An aspartate on an exposed loop marks this site on the target, a bacterial DUF2442 domain-containing protein. Its negative charge lies beside a hydrophobic patch, and a 92-residue minibinder lays a helix across both.

Target sequence: MPTSTSDLLAARAVDVKVTNDELTVQLEDGRTLAVPLVWYPRLLHGSKRERARWRFIGRGVGIHWPSLDEDISVEGLLAGRRSAESQESLKRWFEARMSARPNKRIQPTARRARRG

Starting binder: MEADIEIPFEKPIPKEKLEKFKEKSKRQMILYFEQFKEEQPGMKSSLEIKYDEKTKILKVHLETNLKLPFYFEDFVIYLVNKAERFKEKVDN

Here is the predicted structure of the unmutated complex.
Amino acid sequence: MPTSTSDLLAARAVDVKVTNDELTVQLEDGRTLAVPLVWYPRLLHGSKRERARWRFIGRGVGIHWPSLDEDISVEGLLAGRRSAESQESLKRWFEARMSARPNKRIQPTARRARRG
Amino acid sequence: MEADIEIPFEKPIPKEKLEKFKEKSKRQMILYFEQFKEEQPGMKSSLEIKYDEKTKILKVHLETNLKLPFYFEDFVIYLVNKAERFKEKVDN
């Protein structure tokens, strides 16, 4: 039973697409939201497969990526909210990922981006 | 901190698409770095995009005095990914 004005904002996702630089969410009401992927560092650093494995929360009020342990609400997307995760939390997440990967390597230090 | 990105294109970039890419990239840079202005009020960032029609090389230069290197690195990754997707759209 709706009890507040936030019930009028229960926009629901019906589809999700993640490219290398963009998160796109199609809403049940016909709108499409597109936001820069860099707003969500766990998605930015996720593999193609990890990004493609998502599930709806609450029949589409939120989206969960199990392999990245990331949750994004449709309300948050509509409000322009980015990840609120701290640098320290993100570092711990990165360290846990590197420890769990079978092909862990000694990482290079700084990077100068030069792409062909 | 600074980063230089060079992307060679196979086909010429249409002028309208190039200007749209420049405008969008600058807007995204401004929006991304604005989140740090309260933590670092003197923070500055700049983005310069050049395209050489003869060589078909797109050059992107990003520069900042932001003291948060992981956030800078994330934006560089995003910018490389964005430029590569732009290349795919133009060349295909």

Every structure and every effect on binding described here is computed, not measured.

At the start, the binder's second helix makes most of the contacts. Its Tyr78, Lys82 and Arg85 gather around that aspartate, target Asp21, while its Asp74 and Ile77 rest against target Leu44. Nearer the beginning of the helix, Phe70 and Tyr71 meet target Lys91 and Gln87, respectively. Each variant makes one swap in the binder and is compared with the working design, the best one so far.

Swapping Tyr71 to Leu reduces predicted binding. Both side chains lie against target Gln87, so the partner is unchanged, but a flat ring may cover the glutamine better than a smaller, branched leucine does.

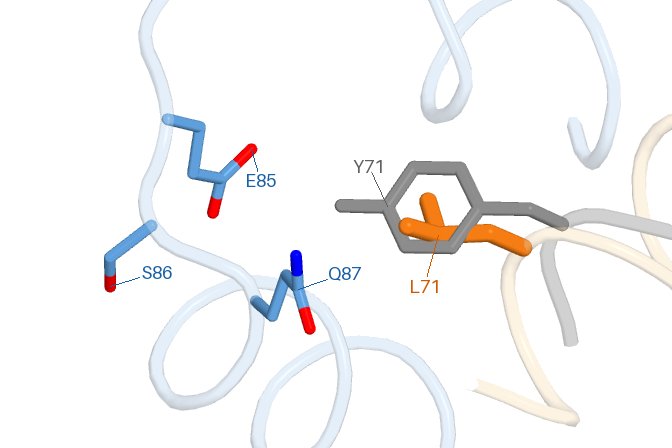
Tyr71 to Leu, with the old side chain gray, the new one orange, and target Glu85, Ser86 and Gln87 blue. Only one of the repeated predictions is pictured each time, with dashes for its possible hydrogen bonds; only those that persist from model to model count as bonds in the text.

Val80 to Lys, also in the second helix, leaves predicted binding about the same. The binder shifts on the target, but neither residue makes a lasting contact with it, and valine stays.

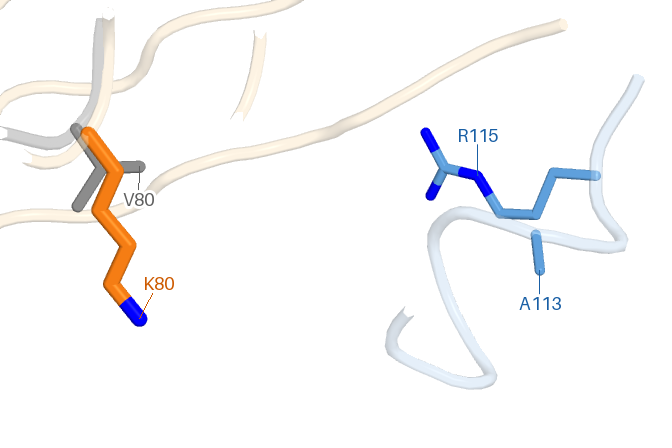
Val80 to Lys, with target Ala113 and Arg115.

With Ile7 to Lys, in the first strand, the design is far less likely to bind, by the model. The isoleucine has no consistent target contact, yet the variant cannot be placed reliably. The contacts do not explain this; perhaps the charge disturbs the binder's own fold.

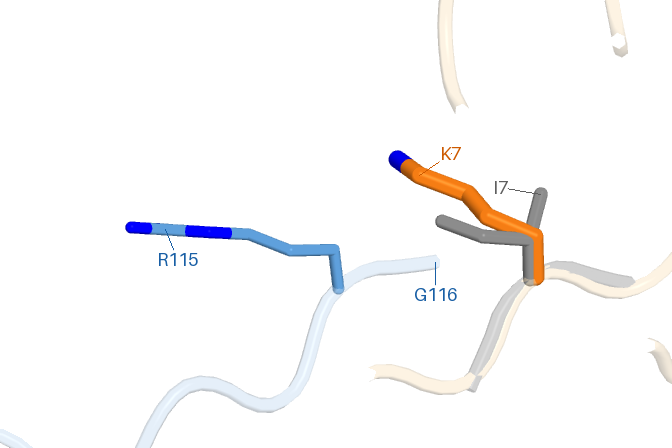
Ile7 to Lys, overlaid on the earlier pose, with target Arg115 and Gly116.

Arg85 to His sharply reduces predicted binding. Arginine lies along target Asp21 and forms a salt bridge with it, whereas histidine yields no dependable complex. Being shorter and mostly uncharged, it probably cannot replace that pairing.

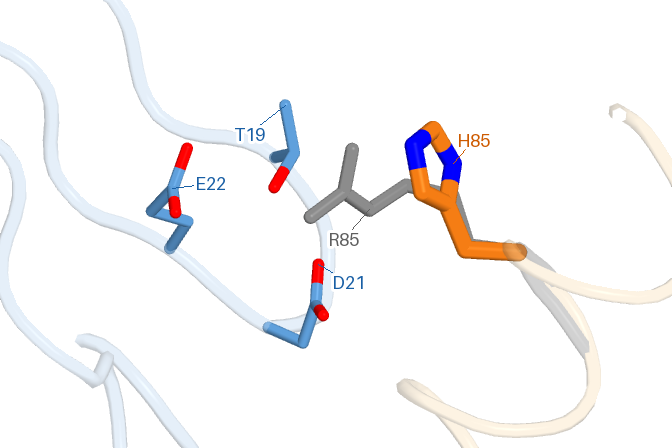
Arg85 to His, overlaid on the earlier pose, with target Thr19, Asp21 and Glu22.

One helical turn away, Asn81 to Glu makes binding much less likely, by the model. Asparagine nestles against target Asn20 and hydrogen-bonds to its backbone; with glutamate, the binder's placement becomes uncertain. The side chain may be too long, and its charge may also repel target Asp21.

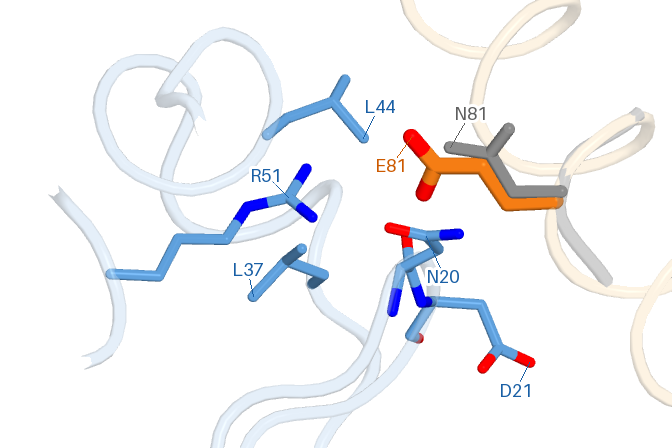
Asn81 to Glu, overlaid on the earlier pose, with target Asn20, Asp21 and Leu44.

The more conservative Asn81 to Gln is also predicted to bind far more weakly. Glutamine keeps the amide that asparagine offers target Asn20, yet no convincing complex forms. Since it adds only a methylene group, length appears to matter here even without a charge.

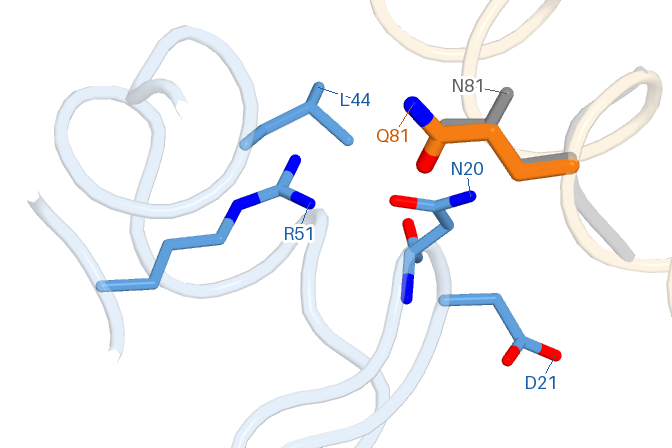
Asn81 to Gln, overlaid on the earlier pose, with target Asn20, Asp21 and Arg51.

Predicted binding falls steeply with Arg85 to Tyr. The ring has no positive charge to offer target Asp21, and the binder finds no settled position. Bulk and a hydroxyl seem to be poor substitutes for the salt bridge.

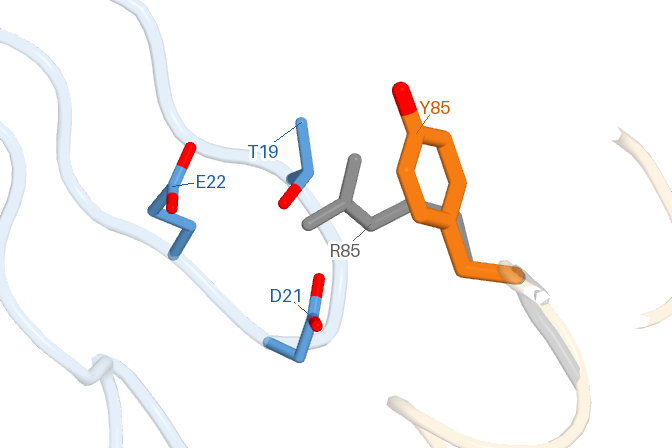
Arg85 to Tyr, overlaid on the earlier pose, with target Thr19, Asp21 and Glu22.

After Glu6 to Asp, in the first strand, predicted binding is essentially unchanged. Aspartate forms a salt bridge with target Arg111, where glutamate has no regular partner. Exposed charge pairs often gain little over contact with water, which may apply here. The swap is not kept.

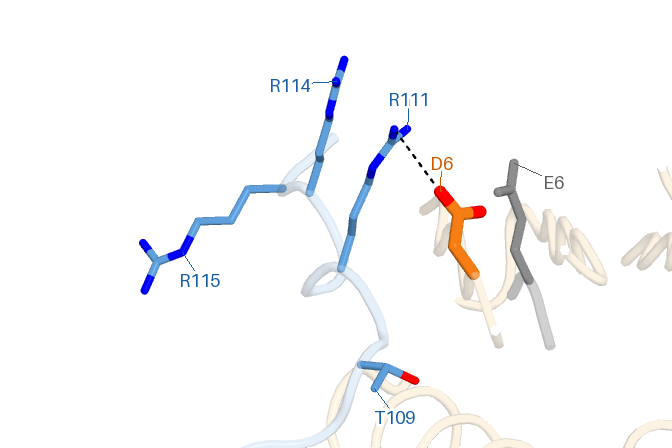
Glu6 to Asp, with target Thr109, Arg111, Arg114 and Arg115.

The Tyr78 to Asp variant is much less likely to bind, by the model. Tyrosine spans target Asp21, Pro36 and Val38, and its replacement leaves the complex ill defined. Aspartate probably both uncovers the hydrophobic patch and brings like charges together.

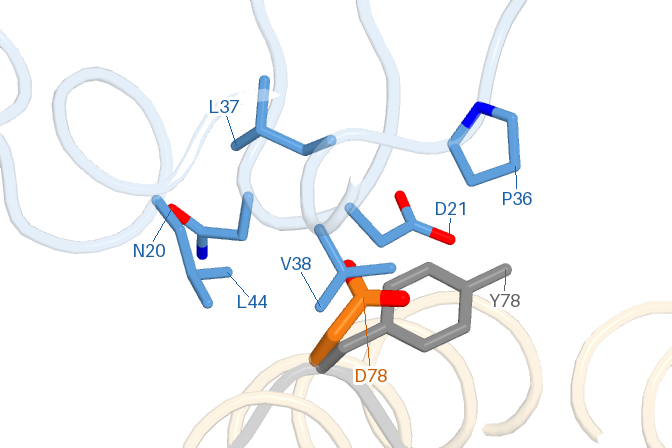
Tyr78 to Asp, overlaid on the earlier pose, with target Asp21, Pro36 and Val38.

Asn81 to His greatly reduces predicted binding. Histidine can form hydrogen bonds, but no trustworthy arrangement replaces asparagine's hold on target Asn20. Like glutamate and glutamine, it is larger than asparagine, which suggests a tight fit against this loop.

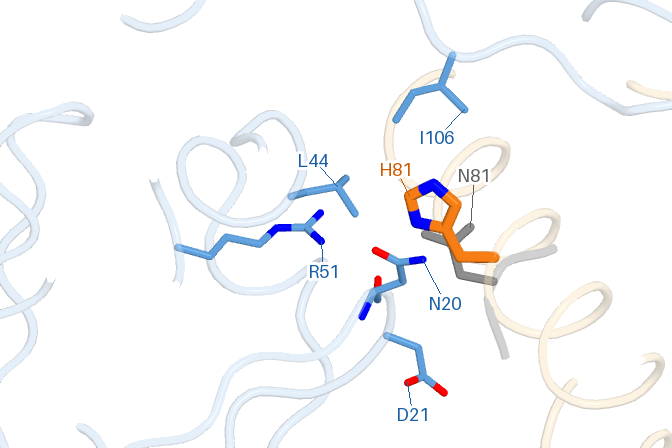
Asn81 to His, with target Asn20, Asp21, Leu44 and Arg51.

With Ile77 to Met, the binder is predicted to bind more weakly. Methionine keeps the contact with target Leu44 and also reaches target His45. Touching more need not help: a flexible chain may cost more to hold in place than compact isoleucine.

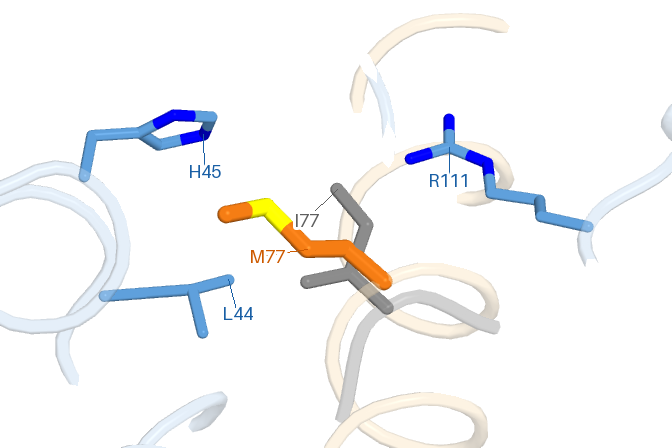
Ile77 to Met, with target Leu44, His45 and Arg111.

Leu31 to Gln, in the first helix, improves predicted binding and enters the working design. Both versions make a backbone hydrogen bond to target Arg82, so the contacts leave the gain unexplained. A polar side chain may simply be more at home beside an arginine.

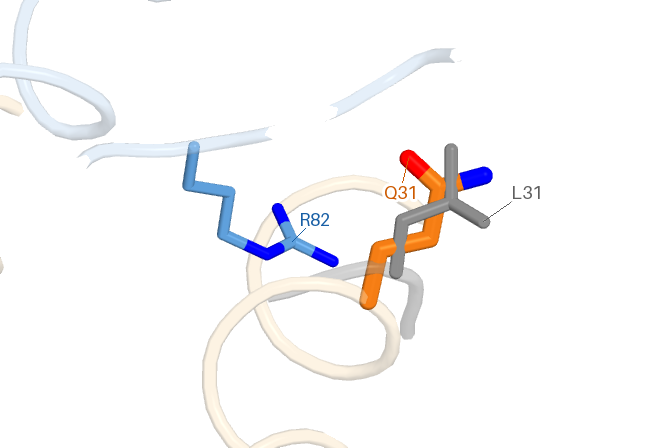
Leu31 to Gln, with target Arg82.

Phe70 to Ser is predicted to bind much more weakly than this new working design. The ring lies against target Gln87 and Lys91, and serine trades that packing for a hydrogen bond to Gln87. The binder shifts, and its Lys24 gains a salt bridge with target Glu22, but these polar links apparently cannot make up for the ring.

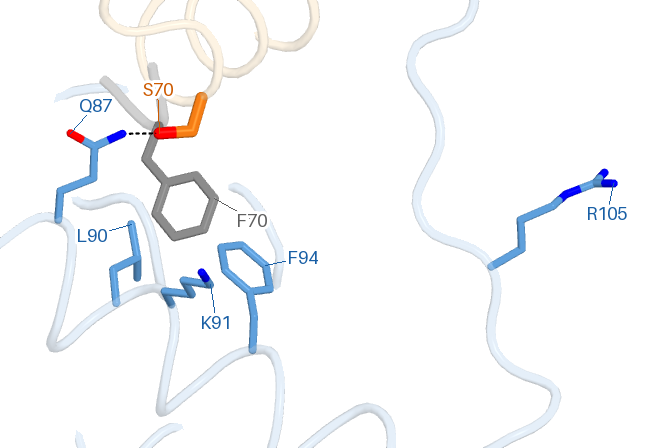
Phe70 to Ser, with target Gln87, Leu90, Lys91 and Phe94.

Glu2 to Trp, in the first strand, is predicted to bind more tightly and is carried forward alongside Gln31. Glutamate has no stable partner, whereas tryptophan lies across target Arg114, Arg115 and Gly116 and makes a backbone-to-backbone hydrogen bond with Gly116. Binder Asp4 gains a similar bond with target Arg114, and binder Glu73 a salt bridge with target Arg115. The broad indole plausibly steadies the target's tail so that it pairs with the binder's strand.

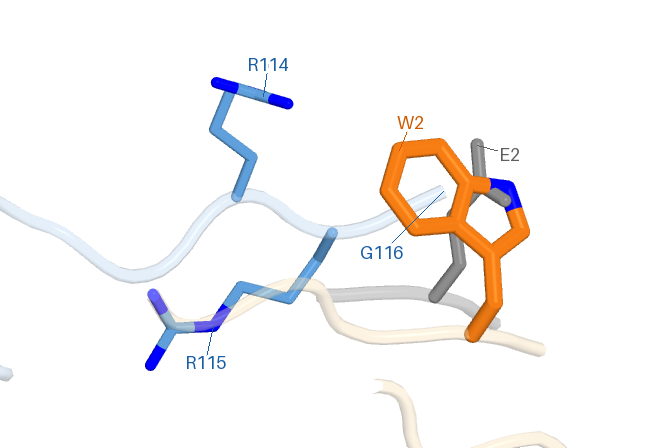
Glu2 to Trp, with target Arg114, Arg115 and Gly116.

Leu68 to Met makes no real difference to predicted binding and is set aside. From this binder loop, either side chain only grazes target Gln87, so there is probably little to gain or lose.

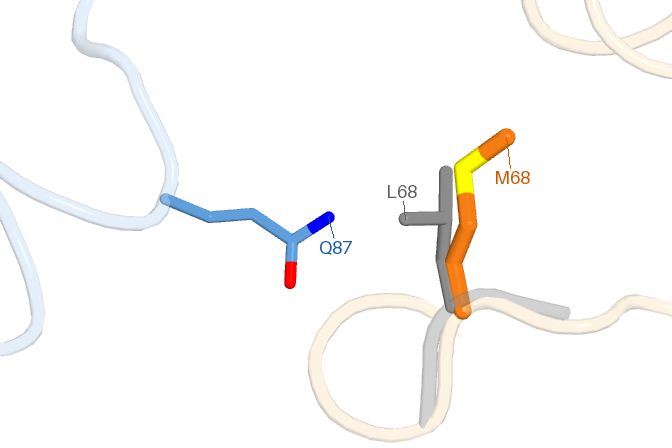
Leu68 to Met, with target Gln87.

Predicted binding drops heavily with Asp74 to Ile. Aspartate rests on target Leu44 and hydrogen-bonds to target His45. Isoleucine instead touches target His45 and Phe94, with a backbone hydrogen bond to the histidine, and the binder moves. Its Lys24 and Gln28 now engage target Asp21, and its Gln31 meets target Pro36, but the backbone bonds to target Arg82, Arg114 and Gly116 are lost. The aspartate's polar contact may help keep the whole interface aligned.

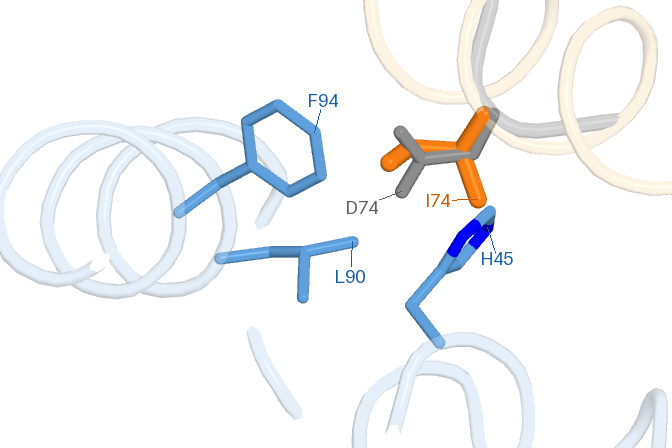
Asp74 to Ile, with the old binder overlaid on the new pose beside target His45, Leu90 and Phe94.

Arg85 to Lys reduces predicted binding. Lysine preserves the salt bridge with target Asp21 but loses arginine's packing against it, and new contacts at binder Phe70 and Tyr71 do not compensate. Given the larger losses with histidine and tyrosine, charge seems to matter most, with arginine's flat guanidinium adding a closer fit.

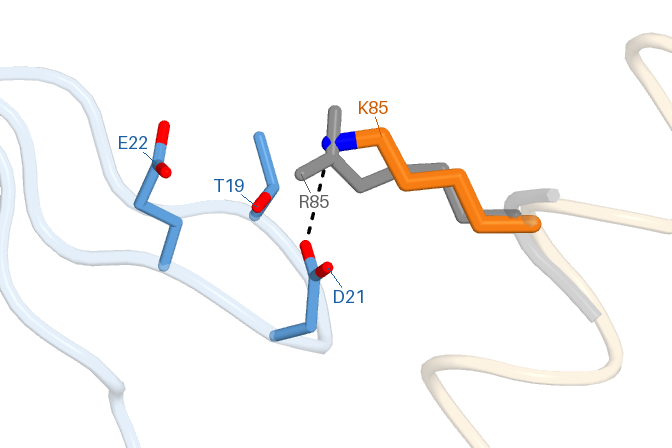
Arg85 to Lys, with target Thr19, Asp21 and Glu22.

By the model, Glu73 to Trp leaves the design far less likely to bind. The swap removes the second helix's salt bridge to target Arg115, and no reliable placement emerges. Lost charge, added bulk or both could be responsible.

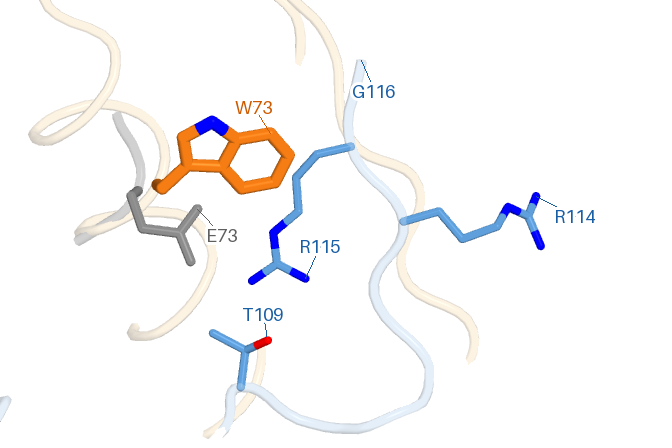
Glu73 to Trp, overlaid on the earlier pose, with target Thr109, Arg114 and Arg115.

The Phe70 to Thr variant is predicted to bind more weakly. In the working design, the ring now touches target Gln87 and Leu90. Threonine sits against Gln87 and hydrogen-bonds to it but loses Leu90. As with serine, a small polar group seems unable to replace a broad nonpolar surface.

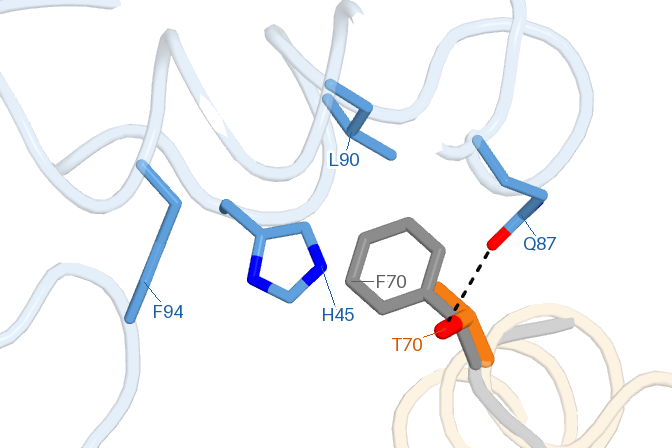
Phe70 to Thr, with target His45, Gln87, Leu90 and Phe94.

The best design overall carries Leu31 to Gln and Glu2 to Trp. It is predicted to bind much more tightly than the starting binder, and its interface is modelled with confidence.

Final binder: MWADIEIPFEKPIPKEKLEKFKEKSKRQMIQYFEQFKEEQPGMKSSLEIKYDEKTKILKVHLETNLKLPFYFEDFVIYLVNKAERFKEKVDN

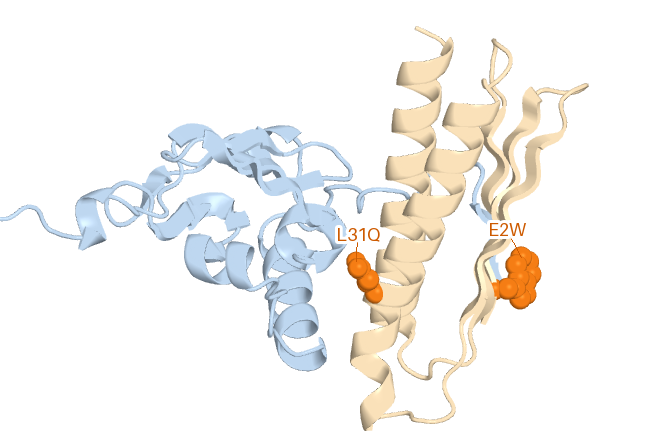
The final complex, with the target pale blue, the binder pale orange, and binder Trp2 and Gln31 as orange spheres.

Against this target, the predictions favor a helix that matches each part of the site in turn. At one end, binder Arg85 supplies positive charge and packing for target Asp21, the short amide of binder Asn81 fits the backbone of target Asn20, and the ring of binder Tyr78 covers target Pro36 and Val38. In the middle, compact Ile77 suits target Leu44, and Asp74 gives target His45 a hydrogen-bond partner. At the other end, aromatic rings at binder positions 70 and 71 are preferred around target Gln87.

Beyond that core, the predictions favor glutamine at binder position 31 and tryptophan at position 2, where the first strand pairs with the target's tail and binder Glu73 meets target Arg115. They argue against enlarging Asn81, removing the charges at binder positions 73, 74 or 85, shrinking the interface aromatics, or putting lysine in place of Ile7. An added contact is not enough on its own, particularly when it comes at the cost of an existing fit.